# Nanobody substitutions against a Kouleothrix histidine phosphatase family protein

Target sequence: MTDRLILIRHSQSRPAPGLAPSHYPLTELGRRRCRALAARLAAYAPDLIVASDERKTRETAALTAAHMGLPHVVAPDLHEHRREQVGWLAQEQFDASVQAGFAQPDARVFGEETFNQARDRFAGGVRAALAQHAGHRIAIVTHGTVLALFIAQHAGVAAMPFWHSLGMPAIVVVALPGYRLLEVVEQVRE

Starting nanobody sequence: QVQLQESGGGLVQTGGSLRLSCKASGRTLFVLSMAWSRQAPGKQREFVASILLYQGDTYYSGSVKGRFTVSRDNAKETVYLQMNDLKPEDSAVYYCAAAKKVNESSDLSRFDYWGRGTQVTVSS

Here is the predicted structure of the unmutated complex.
Amino acid sequence: MTDRLILIRHSQSRPAPGLAPSHYPLTELGRRRCRALAARLAAYAPDLIVASDERKTRETAALTAAHMGLPHVVAPDLHEHRREQVGWLAQEQFDASVQAGFAQPDARVFGEETFNQARDRFAGGVRAALAQHAGHRIAIVTHGTVLALFIAQHAGVAAMPFWHSLGMPAIVVVALPGYRLLEVVEQVRE
Amino acid sequence: QVQLQESGGGLVQTGGSLRLSCKASGRTLFVLSMAWSRQAPGKQREFVASILLYQGDTYYSGSVKGRFTVSRDNAKETVYLQMNDLKPEDSAVYYCAAAKKVNESSDLSRFDYWGRGTQVTVSS
Repeated sequence: MTDRLILIRHSQSRPAPGLAPSHYPLTELGRRRCRALAARLAAYAPDLIVASDERKTRETAALTAAHMGLPHVVAPDLHEHRREQVGWLAQEQFDASVQAGFAQPDARVFGEETFNQARDRFAGGVRAALAQHAGHRIAIVTHGTVLALFIAQHAGVAAMPFWHSLGMPAIVVVALPGYRLLEVVEQVRE
Repeated sequence: QVQLQESGGGLVQTGGSLRLSCKASGRTLFVLSMAWSRQAPGKQREFVASILLYQGDTYYSGSVKGRFTVSRDNAKETVYLQMNDLKPEDSAVYYCAAAKKVNESSDLSRFDYWGRGTQVTVSS
């Protein structure tokens, strides 16, 4: 029925000390970018928006769906690499930790799961969302690390450069079945 | 952005061979397809060949099929056009093109980035 899947990195969020990453809200710019995201998504004709269960993705999905007049739902296992209990890291330390995770995807370099565990969990969440919404062209609002791991598994791109180059929000379109990479919009701007 | 630089053009006798190169630079990670086109004086630019950089699929115009081969070296960010059994009607400026999407057709309007071209002249 459907020949493609749309994957979205959430819009710009505001990290804050004292909050776990799953509780980060969108910035004001991030909220405004959801109108531009909706305009770009129209070309792909999704009929349902599916969000991971984190604040920034729920906000991205709700605002974008409202601009498009579409329904939206939350689905399990689409969340970011689990780093909820790491505590605050300076930007340079955070980037180094993520880079080390990509370099050692079977090791628990930081956070509460390995990168390969996050990849496999996310892939399972994608399969479940597609099965739950068979017959629909879904757009999944998710996160940079799991998206990069997933795309690298199914395409010839290296995960770390892919992760580093995606903006907020970004759109990645893949073919079904098999998740062949069809298009990348690396940054949606206002 | 993406910059494209062609090289390898020149003068060659009928029946000869040339290999063109197109080096991509800049923000190339999301380039998914590249193509060759050509334009002879007084003629429209025409599709020659294309390649999907990650899938490896290739596409050719009827006039070059069997004589030309497009290939890629992703590590060098370079696409090649091997041109064999060249004919005077192959004489043209050859242009490299790129897109951040899969383009499975000969529709040159779907390519967003273009090089400056390299001249190929086939003498009889």

The site on this histidine phosphatase family protein comprises a strand from Arg180 to Val184, the helical residues Pro161, Phe162, His164 and Ser165, and the loop residues Gly156, Val157 and Glu186. Numbering runs sequentially along each chain, without an antibody scheme.

All structures and outcomes here are computed rather than measured, so real binding may differ. Each design alters the parent sequence, meaning the best nanobody so far, and is compared with it.

## Design 1

Is the L32F variant predicted to gain or lose affinity for the target?

It is predicted to lose affinity. The binder's Leu32, in CDR1, rests against the target strand at Leu181, Leu182 and Glu183. With phenylalanine, no reliable binding arrangement emerges, perhaps because the ring fits poorly there. Leu32 stays.

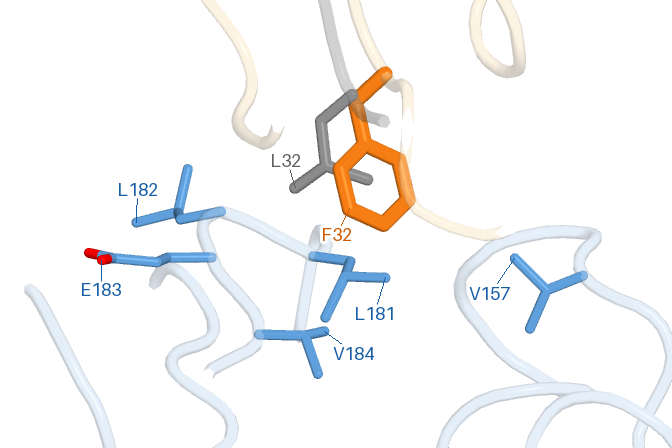
L32F beside target residues Leu181 to Val184, with the old side chain gray, the new one orange and the target's residues blue. Each close-up shows one of several predicted models, with close polar atoms joined by dashes; a bond that most other predictions lack is treated as absent in the text.

## Design 2

In what direction, if any, would L29A/Q55E move predicted binding?

Upward, by prediction. In CDR1, Leu29 lies against the target's Pro161 and Phe162, whereas alanine only grazes Ser165; the binder's Phe30 also picks up target Leu166. In CDR2, Glu55 keeps glutamine's contact with target Arg180 and adds a salt bridge. That charge pairing may help, but neither substitution is tested alone. Both carry forward.

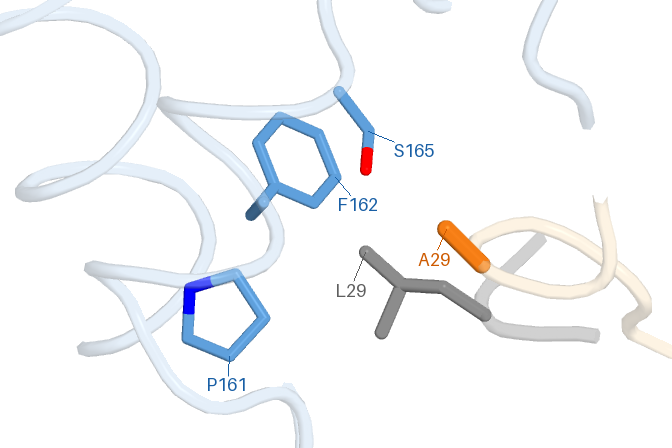
L29A with the target's Pro161, Phe162 and Ser165.

## Design 3

Which way does modelled binding move with F30Q?

It is predicted to fall sharply. The CDR1 ring of Phe30 touches the target's Phe162, Ser165, Leu166, Val184 and Glu186. A flexible, polar glutamine may suit this partly hydrophobic patch badly, and the variant finds no convincing placement. The parent sequence stands.

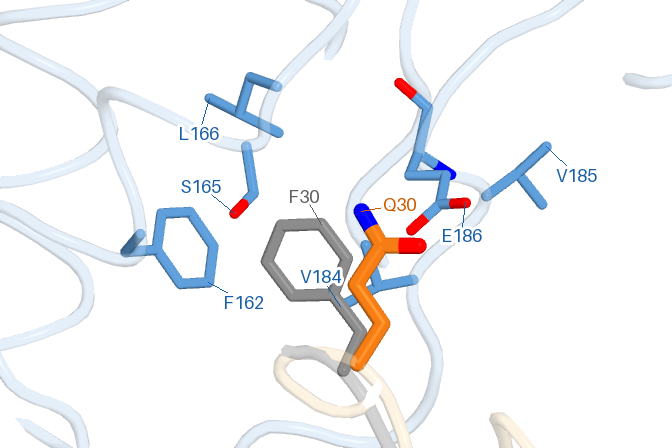
F30Q laid onto the parent's pose, near target Phe162, Leu166, Val184 and Glu186.

## Design 4

Would F30G/Y54R be expected to hurt the binder's grip?

Yes, it is expected to weaken it. Gly30 hardly reaches target Phe162 and Val184. In CDR2, Tyr54 lies on target Gly156 and Val157, while arginine instead hydrogen-bonds to the Ala155 backbone. Some contacts form elsewhere, but the binder's Arg27 loses its salt bridge to target Glu186. Lost packing at either position could contribute, and neither substitution is kept.

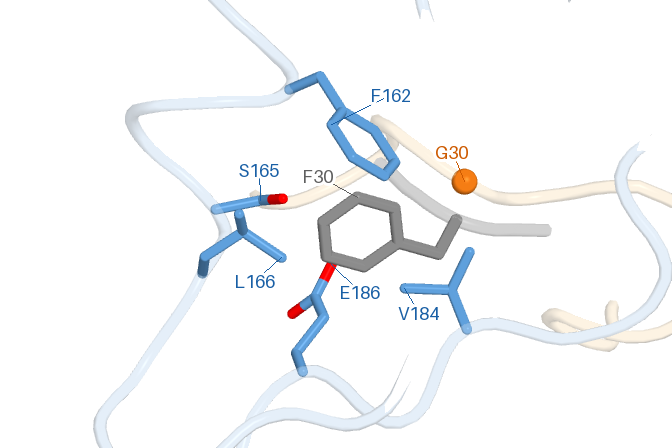
F30G with the target's Phe162, Val184 and Glu186.

## Design 5

What is the net effect of L32D/E104D?

A large loss in binding is predicted, and the complex cannot be modelled reliably. Aspartate puts a charge where Leu32 packs, close to the target's acidic Glu183. Shortening Glu104 in CDR3 may also strain its salt bridge with target Arg180. The parent sequence is retained.

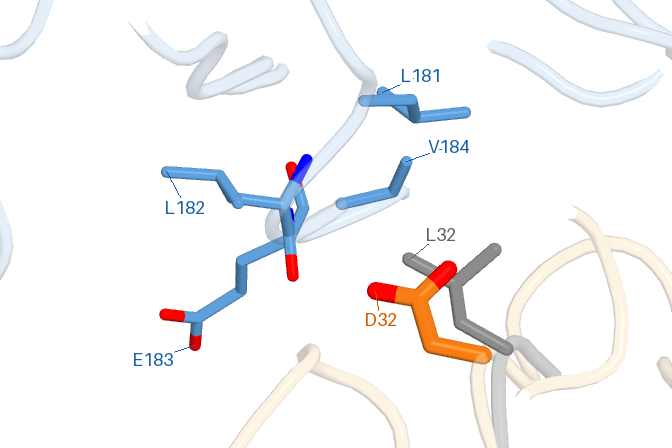
L32D laid onto the parent's pose, beside target Leu181 to Val184.

## Design 6

Is F30L predicted to raise or lower affinity?

It is predicted to lower it greatly, with no dependable binding arrangement. Leucine is hydrophobic like the phenylalanine it replaces, so hydrophobicity alone seems insufficient beside target Phe162 and Val184. Shape may matter too. Phe30 remains.

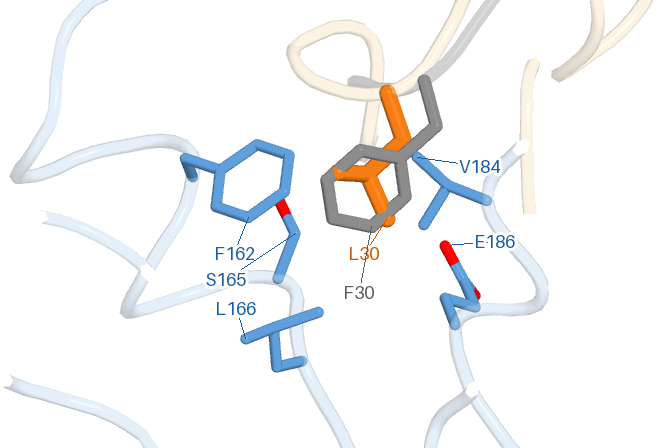
F30L with the target's Phe162, Leu166 and Val184.

## Design 7

In what direction, if any, would F30T shift computed binding?

Upward, according to the prediction. Threonine gives up the ring's contacts with target Ser165 and Leu166 but still meets Phe162, Val184 and Glu186, and it hydrogen-bonds to Glu186. The binder's Arg27 gains a hydrogen bond to the target's His164 backbone, and its Lys100 settles against Glu186. A compact side chain bearing both a methyl and a hydroxyl seems to suit this mixed surface. This becomes the parent sequence.

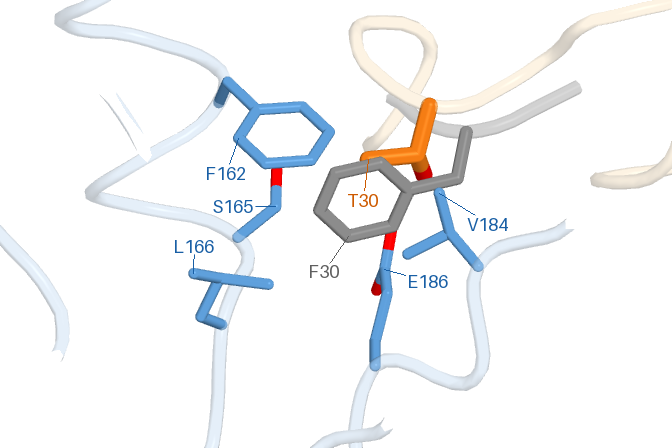
F30T with the target's Phe162, Val184 and Glu186.

## Design 8

Which direction does predicted binding take with R27K/E55V?

Steeply downward, as modelled, and the binder's position becomes uncertain. In CDR1, Arg27 hydrogen-bonds to the target backbone at His164 and Ser165 and pairs with Glu186. Lysine keeps the charge but lacks arginine's broad hydrogen-bonding head, while Val55 cannot form a salt bridge with target Arg180. Either could be responsible, and both are dropped.

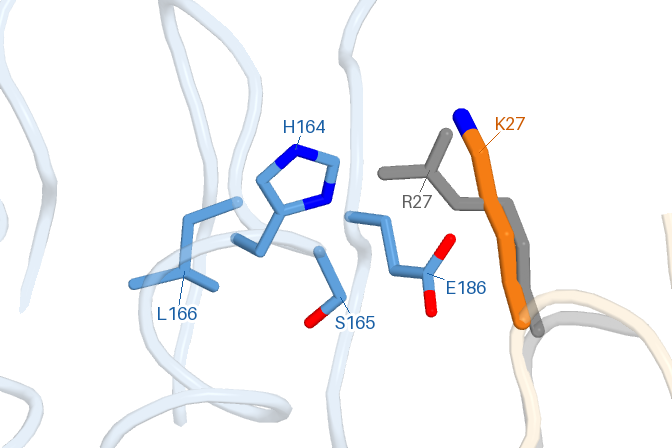
R27K with the target's His164, Ser165 and Glu186.

## Design 9

Would T30I/L32F be expected to weaken the binder's hold?

Yes, severely, by prediction, leaving no trustworthy complex. Isoleucine removes the hydroxyl that Thr30 offers target Glu186, and phenylalanine again puts a ring against the strand. Since L32F is already unfavorable alone, the effect of isoleucine is unclear. The parent sequence stands.

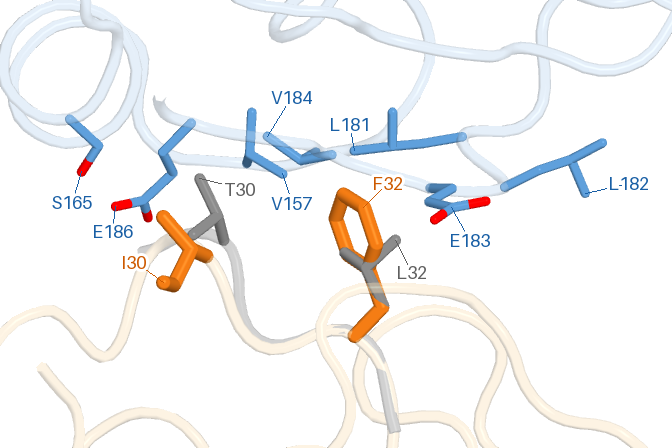
T30I/L32F laid onto the parent's pose, near target Leu181 to Val184 and Glu186.

## Design 10

What is the net effect when the parent sequence acquires T30A/Y54H?

A net loss in binding is expected. Ala30 keeps only target Val184, giving up Phe162 and the hydrogen bond to Glu186. His54 merely brushes target Ala155 and Gly156, where tyrosine covers Gly156 and Val157. Both smaller side chains plausibly leave too little contact, and neither is adopted.

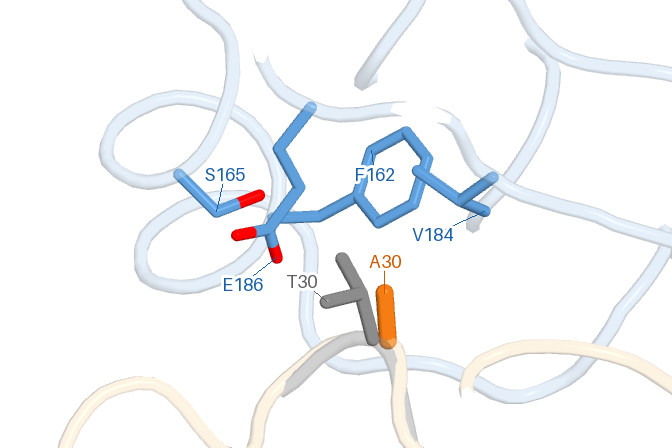
T30A with the target's Phe162, Val184 and Glu186.

## Design 11

Is L32R/L52M expected to gain or lose affinity?

It is expected to lose a great deal, and no credible complex forms. Arginine places a long, charged side chain where Leu32 meets target Leu181 to Glu183. Leu52, in CDR2, has no lasting target contact, which makes Arg32 the likelier cause without proving it. Both leucines stay.

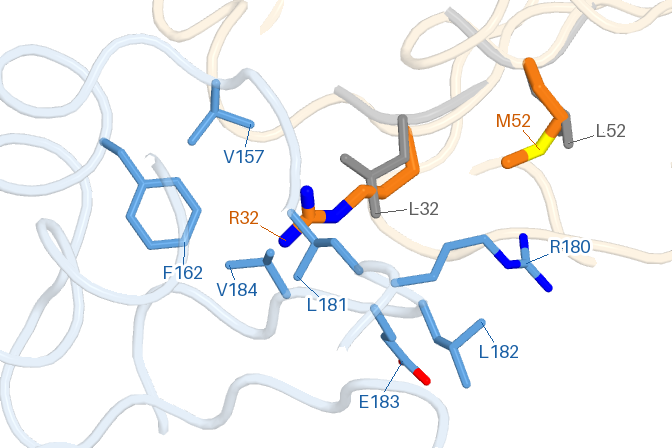
L32R/L52M laid onto the parent's pose, near target Arg180 to Val184.

## Design 12

In what direction, if any, would E55D move modelled binding?

Predicted binding stays about where it is. Aspartate, like glutamate, lies against target Arg180 and forms a salt bridge with it, suggesting that charge matters more here than length. The parent sequence keeps Glu55.

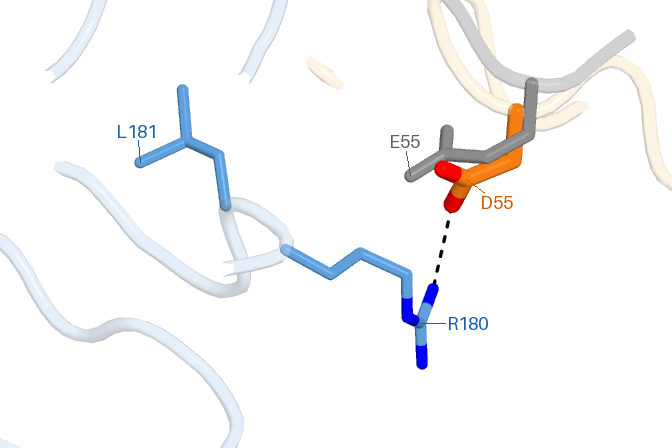
E55D with the target's Arg180 and Leu181.

## Design 13

Which way does computed binding go with Y54G/E104L?

Downward, in the prediction. Glycine removes the ring that covers target Gly156 and Val157, and leucine removes the charge by which Glu104 pairs with target Arg180. Neither new residue stays in touch with the target, so both may contribute. The parent sequence is unchanged.

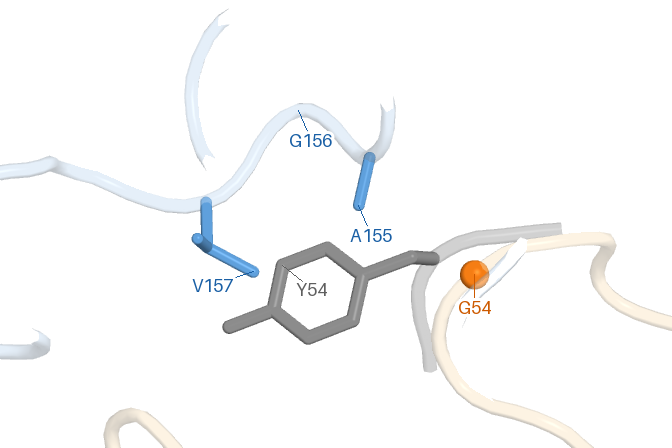
Y54G with the target's Ala155, Gly156 and Val157.

## Design 14

Would A29I/Y54D hurt the binder's predicted grip?

Yes, it is expected to weaken it greatly, and no clear placement emerges. Ala29 sits against target Pro161 in the parent sequence, where branched isoleucine may fit poorly. Aspartate swaps Tyr54's ring for a charge beside uncharged target Gly156 and Val157. The effects cannot be separated, and neither substitution is kept.

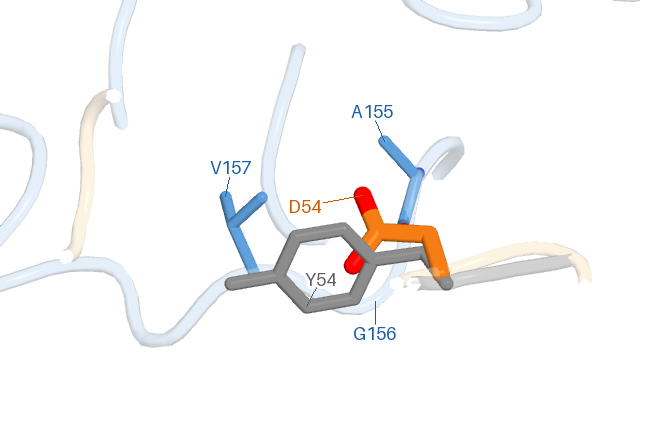
Y54D laid onto the parent's pose, beside target Ala155 to Val157.

## Design 15

What is the net effect of V102L/F111Y?

A net gain in binding is predicted. In CDR3, Leu102 preserves valine's packing and backbone hydrogen bond with target Leu182 and extends to Arg180 and Leu181, though the binder's Leu32 loses target Glu183. Residue 111, also in CDR3, has no persistent target contact before or after. Leucine's reach is a plausible explanation, but it is not tested alone. Both carry forward.

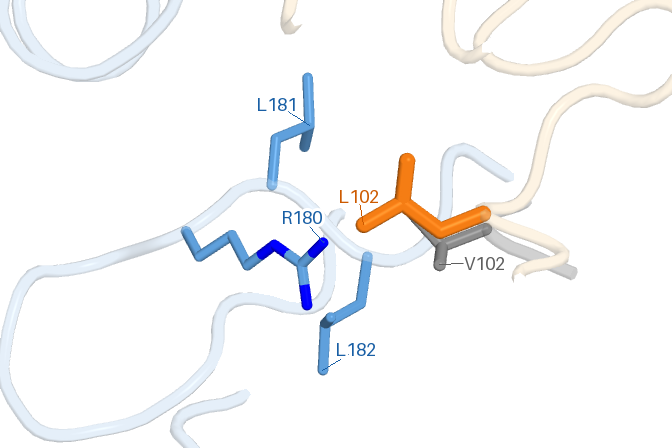
V102L with the target's Arg180, Leu181 and Leu182.

## Design 16

Is D57N predicted to raise or lower affinity?

It is predicted to raise it. The substitution removes a negative charge from CDR2, but neither aspartate nor asparagine touches the target consistently, so contacts do not explain the result. Asn57 joins the parent sequence.

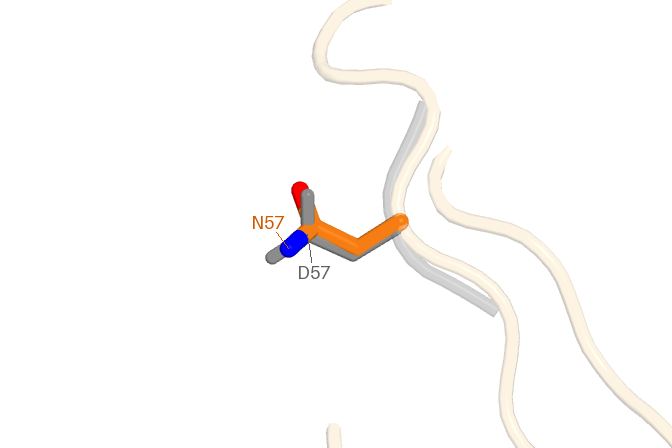
D57N, with no target residue near enough to be drawn.

## Design 17

In what direction, if any, would T30F move predicted binding?

Downward, as computed. The ring regains target Ser165 and Leu166, but the hydrogen bond to Glu186 disappears and the binder's Ala29 leaves target Pro161. This agrees with Design 7: the polar bond seems worth more than the wider packing. Thr30 stays.

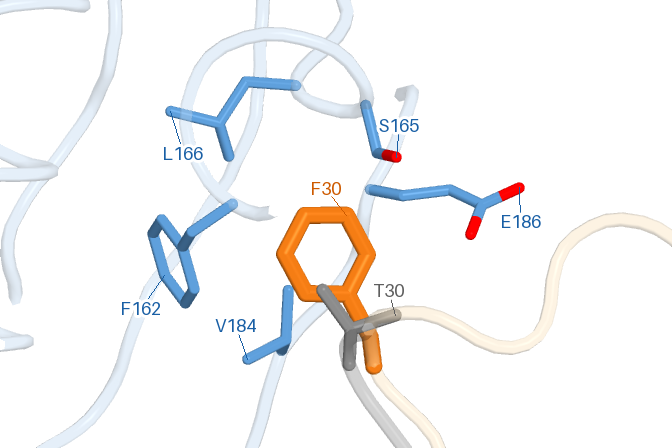
T30F with the target's Phe162, Ser165, Leu166, Val184 and Glu186.

## What the target asks of a binder

Design 16 is the best overall, carrying L29A/F30T/Q55E/D57N/V102L/F111Y. It is predicted to bind far better than the starting nanobody, through a confidently modelled interface.

Final sequence: QVQLQESGGGLVQTGGSLRLSCKASGRTATVLSMAWSRQAPGKQREFVASILLYEGNTYYSGSVKGRFTVSRDNAKETVYLQMNDLKPEDSAVYYCAAAKKLNESSDLSRYDYWGRGTQVTVSS

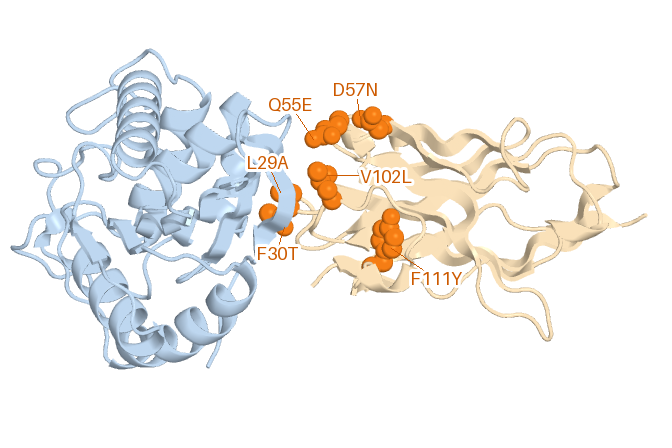
The final complex, with the target pale blue, the binder pale orange and side chains that differ from the start as orange spheres.

The predictions favor complementary charges at both ends of the target strand. The binder's Arg27 and Lys100 pair with target Glu186, while Glu104 and an acidic residue at 55, glutamate or aspartate, pair with target Arg180. Between them, the binder's Lys100 and Leu102 make backbone hydrogen bonds to target Val184 and Leu182, and its Lys101 rests on Glu183.

At binder position 30, the predictions favor threonine, which combines packing with a hydrogen bond to target Glu186. Phenylalanine comes second, and glutamine and leucine are best avoided. The favored design also has a small alanine at 29 against target Pro161, leucine at 32 against Leu181, and tyrosine at 54 over Gly156 and Val157. Asn57 is preferred for reasons the contacts do not reveal.

The predictions disfavor phenylalanine at binder position 32. They also disfavor designs that put a charge there, replace Tyr54 or Arg27, or remove the acids facing target Arg180, although that evidence comes only from paired substitutions.